# Minibinder design review: YCII-related domain-containing protein

The target is the YCII-related domain-containing protein from Chloroflexota bacterium.

Target sequence: MITNQEDNMKYVLLYHGQAAENDQQRAAGMQAMASWYRQLGTALADGGAPFTGATRTVSSNGAEDGGLGPAPTGYSILEAGSLAEATEIAKGCPLLRSGRKAVLYETFKAM

Starting minibinder sequence: SLKSFEKFVRKAVKFLGRQGGFALQIILLGFMAQDLAENEKDPKKRKKELKIIIKRLDETREDVKKDKKVSDKDKKTLFNLIDEVKKFAKENL

Co-folded model of the target and the binder:
């Protein structure tokens, strides 16, 4: 049965953690990520980007440098029919092989 | 070509310790372009996706320009890395 992906929801995937890696290993991880992105096809709504590390916390009273809580290192956005499906897709992420983790956030269907 | 891409990777990797976020972004976009060039068999989709990568590289250049914490010397290195990926992507449109 072919899934109708137009009814899919979006899942924000936030990457966390660092691994003990030399620079060549970090580059190889990015190569694996690029291949994974292509394999996902339409399940990848946005490949995202690594974060620069620059953060601001903004409130009604202004803004302060820095974030709230543990800082993610990057993001992607997946399209899937369920959180369970998005979880199975995310398990294939090469960044997880180094002991990093990723958090999935299910969103309501966007406008 | 693949040989020039291997040289690009070596240059970009050396820079990870100094400007890791920007360098990592440029390396990722470079590998995405290489993967499309080698593995995406639909030439219309490949061209479309490579143009998206070029746009993202242009956006990264603007982010580097605006970043007050990046020295002028490091900005020049990052611009050169961006230009190398753009050249590779354009050669494969």
């Amino acid at each position: 049965m072919i899934t109708n992906q137009e009814d899919n929801m979006k899942y924000v995937l936030l990457y966390h953690g660092q691994a003990a890696e030399n620079d060549q290993q970090r580059a190889a991880g990015m190569q694996a990520m690029a291949s994974w992105y292509r394999q996902l096809g339409t399940a990848l709504a946005d490949g995202g980007a690594p974060f620069t590390g620059a953060t601001r916390t903004v409130s009604s009273n202004g803004a302060e440098d820095g974030g709230l809580g543990p800082a993610p290192t990057g993001y992607s956005i997946l399209e899937a029919g369920s959180l369970a499906e998005a979880t199975e897709i995310a398990k294939g992420c090469p960044l997880l092989r180094s002991g990093r983790k990723a958090v999935l956030y299910e969103t309501f269907k966007a406008m | 070509s693949l040989k020039s891409f291997e040289k690009f990777v070596r240059k970009a990797v050396k820079f990870l310790g100094r400007q890791g976020g920007f360098a990592l972004q440029i390396i990722l976009l470079g590998f995405m372009a290489q993967d499309l060039a080698e593995n995406e068999k639909d030439p219309k989709k490949r061209k479309k996706e490579l143009k998206i990568i070029i746009k993202r590289l242009d956006e990264t250049r603007e982010d580097v320009k605006k970043d007050k914490k990046v020295s002028d010397k490091d900005k020049k290195t990052l611009f050169n890395l961006i230009d190398e990926v753009k050249k590779f992507a354009k050669e494969n449109l």

All structures and binding effects described here are computed predictions, not experimental measurements.

## Binder positions 10 and 24

The first mutant is R10Y+L24N. Binder R10, on helix 1, has no stable contact with the target, while L24, on helix 2, rests against target M30 and P50. Predicted binding strength shrinks sharply relative to the starting design, which remains the baseline. The mutant has no reliable bound structure, and the effects of its two substitutions cannot be separated.

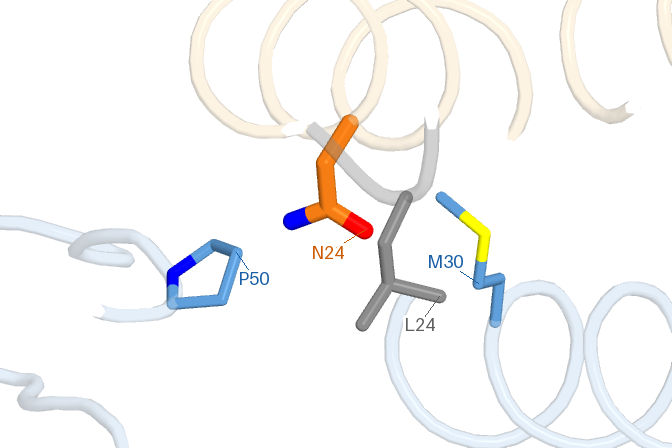
L24N beside target M30 and P50, with the old side chain in gray, the new one in orange and target residues in blue. These views use one predicted model apiece and draw its polar contacts as dashes; the discussion ignores those that don't recur across predictions.

R10Y alone replaces the same arginine and leaves binder L24 in place. With this substitution, the binder is expected to hold the target much more loosely, and again it cannot be placed with confidence. The tyrosine is enough to harm this baseline, although the contacts do not show why.

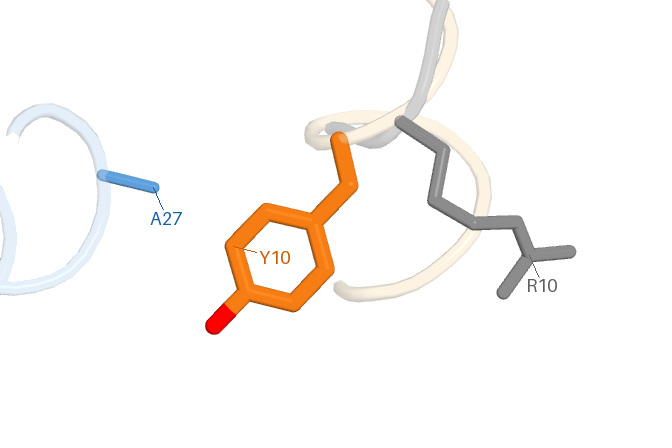
R10Y with target A27.

## Helix 2 opposite target Y37 and R38

L28Y puts a phenol ring in place of a helix 2 leucine that lies against target M30 and Y37. The mutant is expected to show weaker binding than the baseline. Its position on the target is uncertain, but a larger, more rigid side chain may fit poorly in the leucine's space.

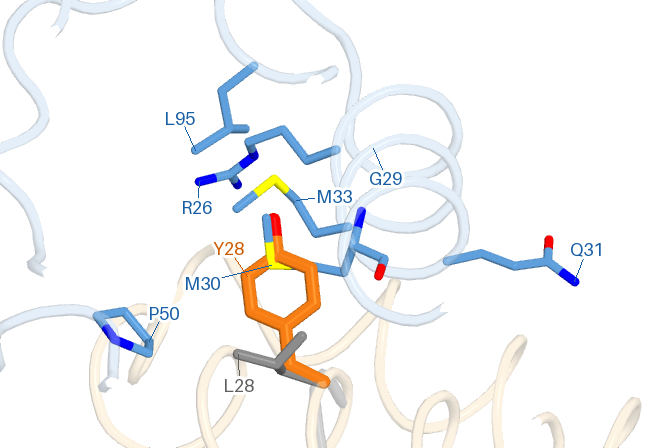
L28Y overlaid on the baseline pose, with target R26, G29, M30, Q31, M33, P50 and L95.

N39F replaces a small polar residue, late in helix 2, that touches target R38. The substitution is predicted to weaken binding greatly, so the starting design stays. No dependable pose emerges; possibly a bulky hydrophobic ring disturbs target R38, which also forms a salt bridge with binder D35.

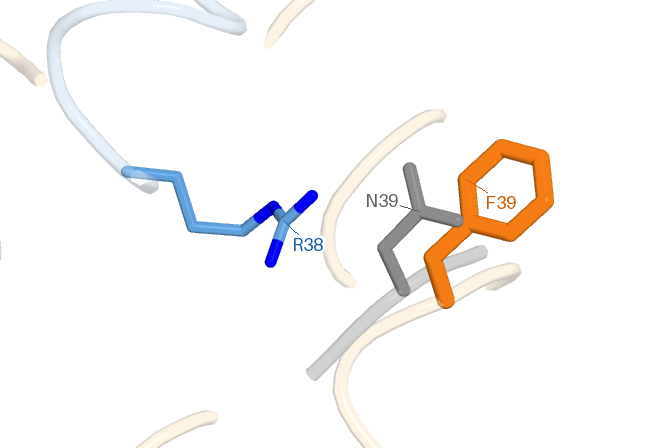
N39F overlaid on the baseline pose, with target R38.

## Behind the contact surface

L81Y changes a helix 4 leucine that makes no consistent target contact. The predicted direction for binding is downward. The complex cannot be modelled reliably, and any effect is probably indirect, perhaps through the way the binder's own helices fit together.

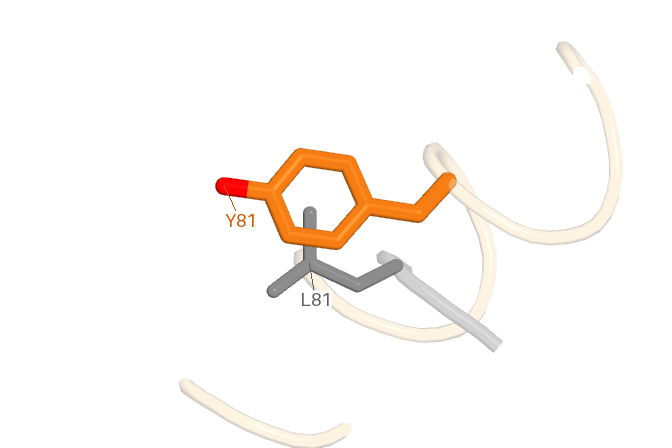
L81Y, with no target residue close enough to draw.

V9L lengthens a helix 1 side chain that also lacks a stable target contact. The computed change in binding is a large increase, and V9L becomes the baseline. L9 still does not engage the target, but binder D35 gains contact with target S35 and binder L36 with target R38, while binder L16 leaves target D23. Leucine favors helices more than valine does, and it may settle the binder into a shape that better matches the target.

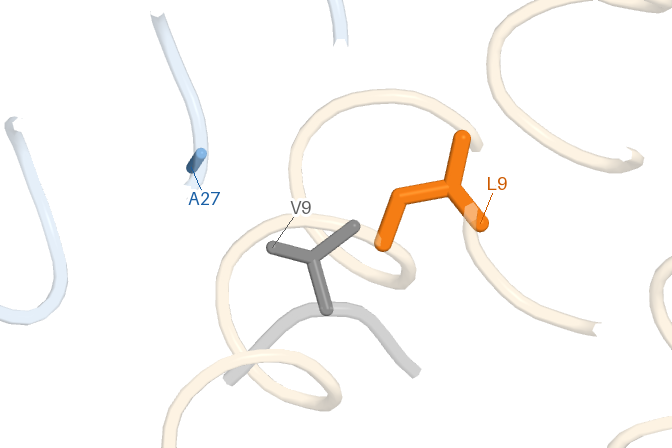
V9L with target A27.

## Around target Q31

E6D shortens a helix 1 glutamate that hydrogen bonds to target Q31. Predicted binding strength persists at about the baseline level, and E6 is kept. D6 only grazes the glutamine, which suggests that this hydrogen bond contributes little.

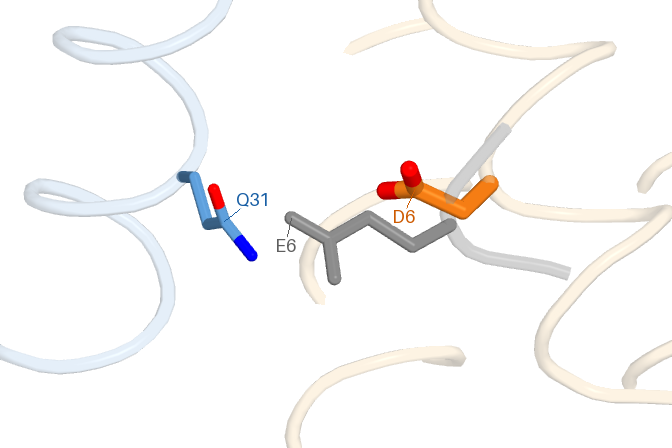
E6D with target Q31.

Q34H alters a helix 2 glutamine that brushes target Q31. With histidine in place, the binder is modelled to bind much as before, so Q34 stays. H34 makes equally faint contact, and probably neither side chain adds much in this baseline.

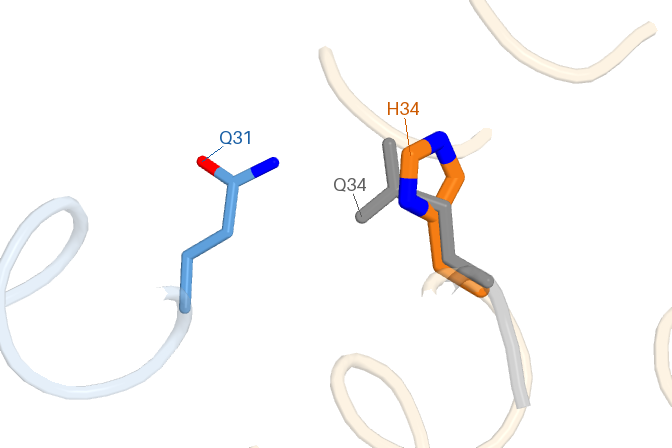
Q34H with target Q31.

## The two ends of the target helix

V13F+L81F introduces two phenylalanines. Binder V13 sits against target D23, R26 and A27, whereas binder L81 is outside the interface. The pair is predicted to show weaker binding than the baseline. F13 keeps the valine's partners and also reaches target M30, while F81 makes no lasting contact. Crowding at the interface or within the binder could outweigh the added contact, and either substitution may be responsible.

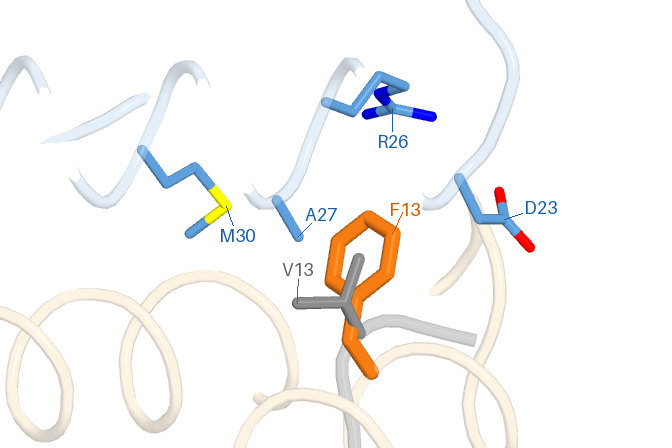
V13F with target D23, R26, A27 and M30.

E40M replaces a binder loop glutamate that has only marginal contact with target R38. Binding is predicted to be essentially unchanged, and the substitution is not retained. M40 does lie against the arginine, but that packing may merely offset the loss of a favorable negative charge nearby.

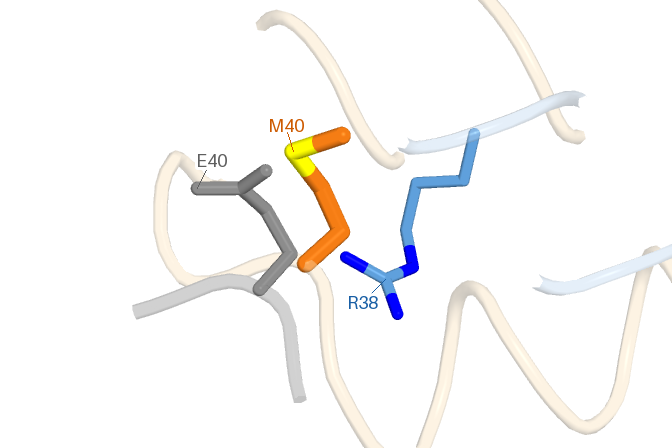
E40M with target R38.

## The middle of helix 2 and binder K14

K14N+F31L changes a helix 1 lysine that touches target D23 and a helix 2 phenylalanine that spans target A27, M30 and Q31. Predicted binding moves steeply downward. No trustworthy pose results. Leucine may cover this patch less well than a flat aromatic ring, though removing a positive charge beside target D23 could also matter.

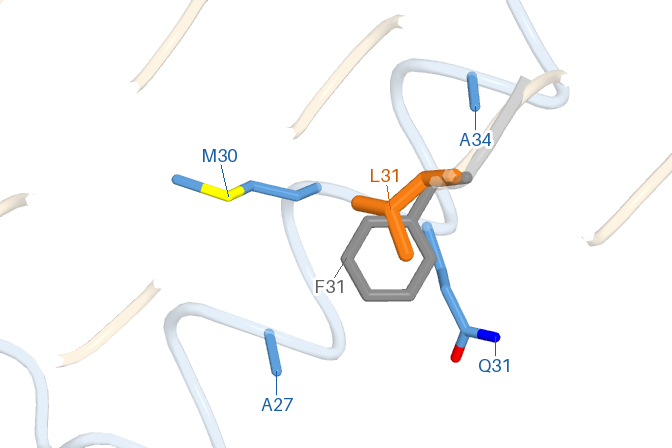
F31L with target A27, M30, Q31 and A34.

K14S+F31W tests the same contacts with a short polar residue and a larger ring. The computed change is a decrease in binding. S14 scarcely reaches target D23, and W31 keeps target M30 and Q31 but loses A27; elsewhere, binder Q25 gains contact with target P50. Tryptophan may preserve part of the phenylalanine's role, but its effect cannot be separated from the loss of the lysine.

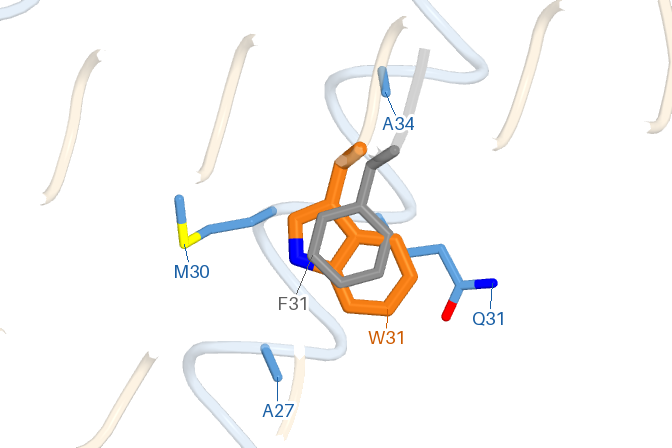
F31W with target A27, M30, Q31 and A34.

Q34L+D35H alters neighboring binder residues: Q34 skims target Q31, while D35 contacts target S35 and forms a salt bridge with target R38. Modelled binding strength falls sharply, leaving V9L as the baseline. The bound arrangement is uncertain. Histidine lacks the negative charge that pairs with arginine, a plausible cause, although the leucine may contribute.

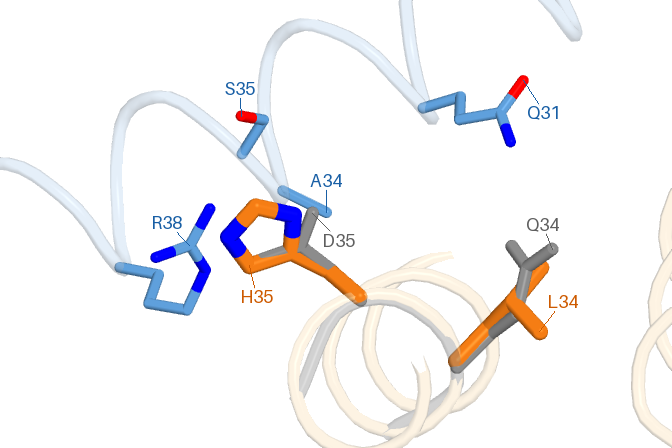
Q34L+D35H overlaid on the baseline pose, with target Q31, A34, S35 and R38.

## Helices 1 and 2 along the target helix

R10Y+L24N is now made in the baseline that carries L9. Here binder R10 touches target A27 and hydrogen bonds to target Q31, and binder L24 rests on target M30 and P50. Once the pair is introduced, the binder is predicted to bind more tightly, and both substitutions join the baseline.

Y10 lies across target Q24, A27 and A28 and keeps the hydrogen bond to Q31. N24 retains target P50 but loses M30. The small target alanines plausibly offer a flat seat for the ring, though neither substitution is isolated here. Because the same pair greatly weakens predicted binding in the starting design, its benefit depends on V9L, which may bring position 10 into a useful orientation.

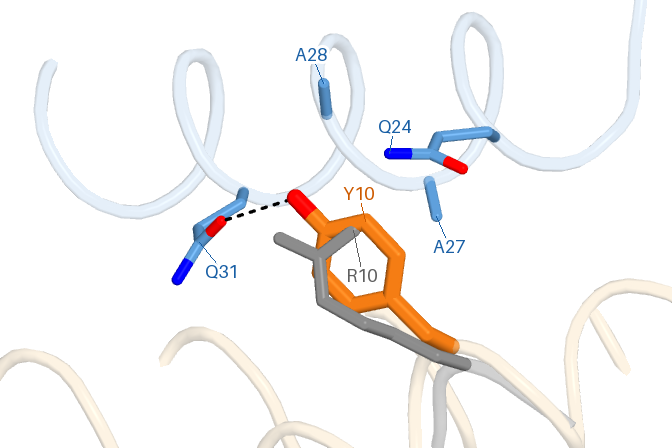
R10Y with target Q24, A27, A28 and Q31.

Q34S+D35Q replaces binder Q34, which now hydrogen bonds to target Q31, and binder D35, which still meets target S35 and pairs with target R38. Weaker binding than the new baseline is expected. S34 loses steady contact, and Q35 keeps its partners without the salt bridge. Binder E40 picks up a salt bridge to target R38 and binder L28 reaches target M30, while binder L16 and L36 leave target R26 and R38, respectively. These shifts apparently do not make up for the lost polar interactions.

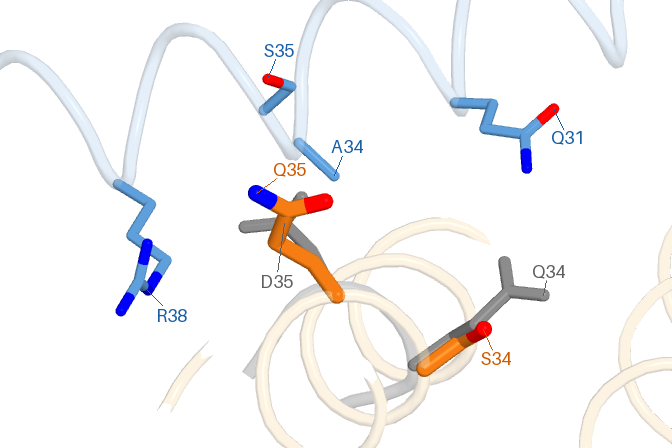
Q34S+D35Q with target Q31, A34, S35 and R38.

F31I+N39V changes the binder ring that covers target A27, M30 and Q31, along with an asparagine that now only brushes target R38. The pair is predicted to weaken binding severely and yields no reliable complex. Losing the ring is a likely factor, and two beta-branched residues may also destabilize helix 2.

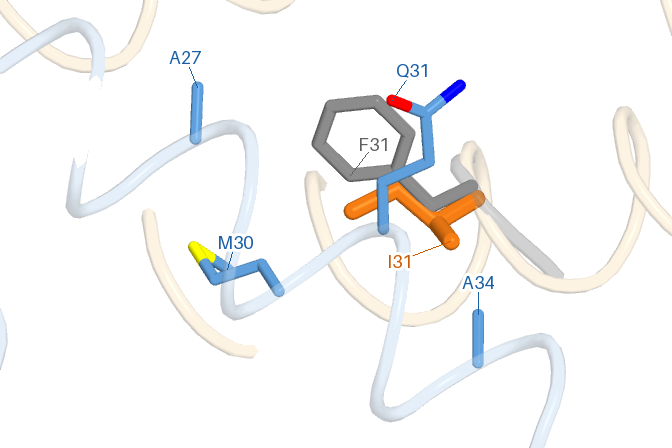
F31I overlaid on the baseline pose, with target A27, M30, Q31 and A34.

Y10L+M32G replaces the binder tyrosine that engages target Q24, A27, A28 and Q31, and a helix 2 methionine that covers target A34. The predicted direction is strongly downward. L10 only grazes target A27 and G32 hardly reaches target A34, although binder L28 gains target M30. Both sites lose packing, the tyrosine's hydrogen bond disappears, and glycine may also loosen the helix.

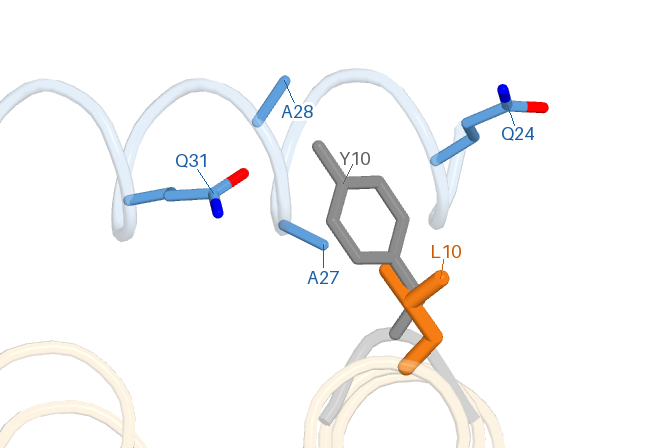
Y10L, from Y10L+M32G, with target Q24, A27, A28 and Q31.

Y10L+I27M combines the same tyrosine replacement with a change to binder I27, which rests on target M30. The computed change is a large decrease in binding, so the baseline stands. M27 keeps the isoleucine's contact and binder D35 gains target A34, but L10 again has only a glancing contact with target A27. Loss of the tyrosine is the simplest explanation for both mutants, though Y10L is never tested alone.

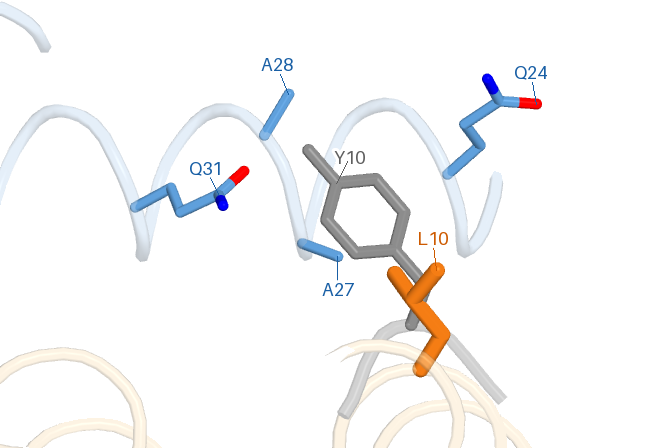
Y10L, from Y10L+I27M, with target Q24, A27, A28 and Q31.

## The interface as a whole

The best design carries V9L+R10Y+L24N and is predicted to bind far more strongly than the starting design.

Final sequence: SLKSFEKFLYKAVKFLGRQGGFANQIILLGFMAQDLAENEKDPKKRKKELKIIIKRLDETREDVKKDKKVSDKDKKTLFNLIDEVKKFAKENL

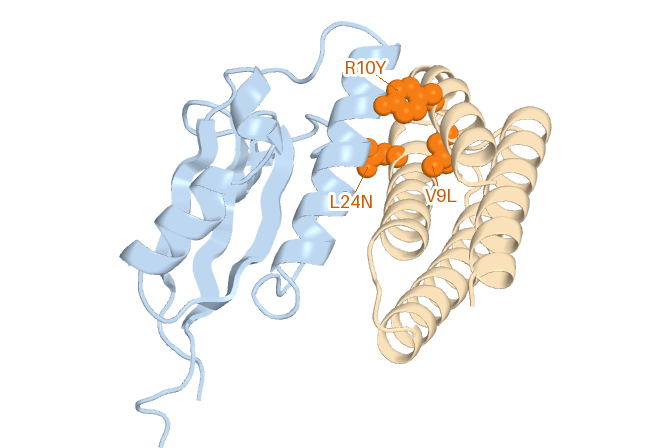
The final complex, with the target in pale blue, the binder in pale orange and the side chains changed from the start as orange spheres.

The predictions favor a binder that lays helices 1 and 2 along the target helix from D23 to R38. The main binder positions appear to be 10, with a tyrosine that covers target A27 and A28 and hydrogen bonds to Q31; 31, with a phenylalanine over target A27, M30 and Q31; and 35, with an aspartate paired to target R38. The evidence for each comes from double mutants. Leucine at binder position 9 helps without touching the target, and Y10 is favored only in the design that also has L9 and N24.

Binder V13, L16, I27, L28, M32 and L36 supply the surrounding hydrophobic packing, and N24 meets target P50. Binder positions 6, 34 and 40 tolerate the single substitutions tried, without predicted gain. The predictions argue against replacing F31, removing the charge at 35, or exchanging Y10 for leucine. They also disfavor the mutants with aromatic rings at binder positions 13, 28, 39 or 81, though an outcome on one baseline need not hold on another.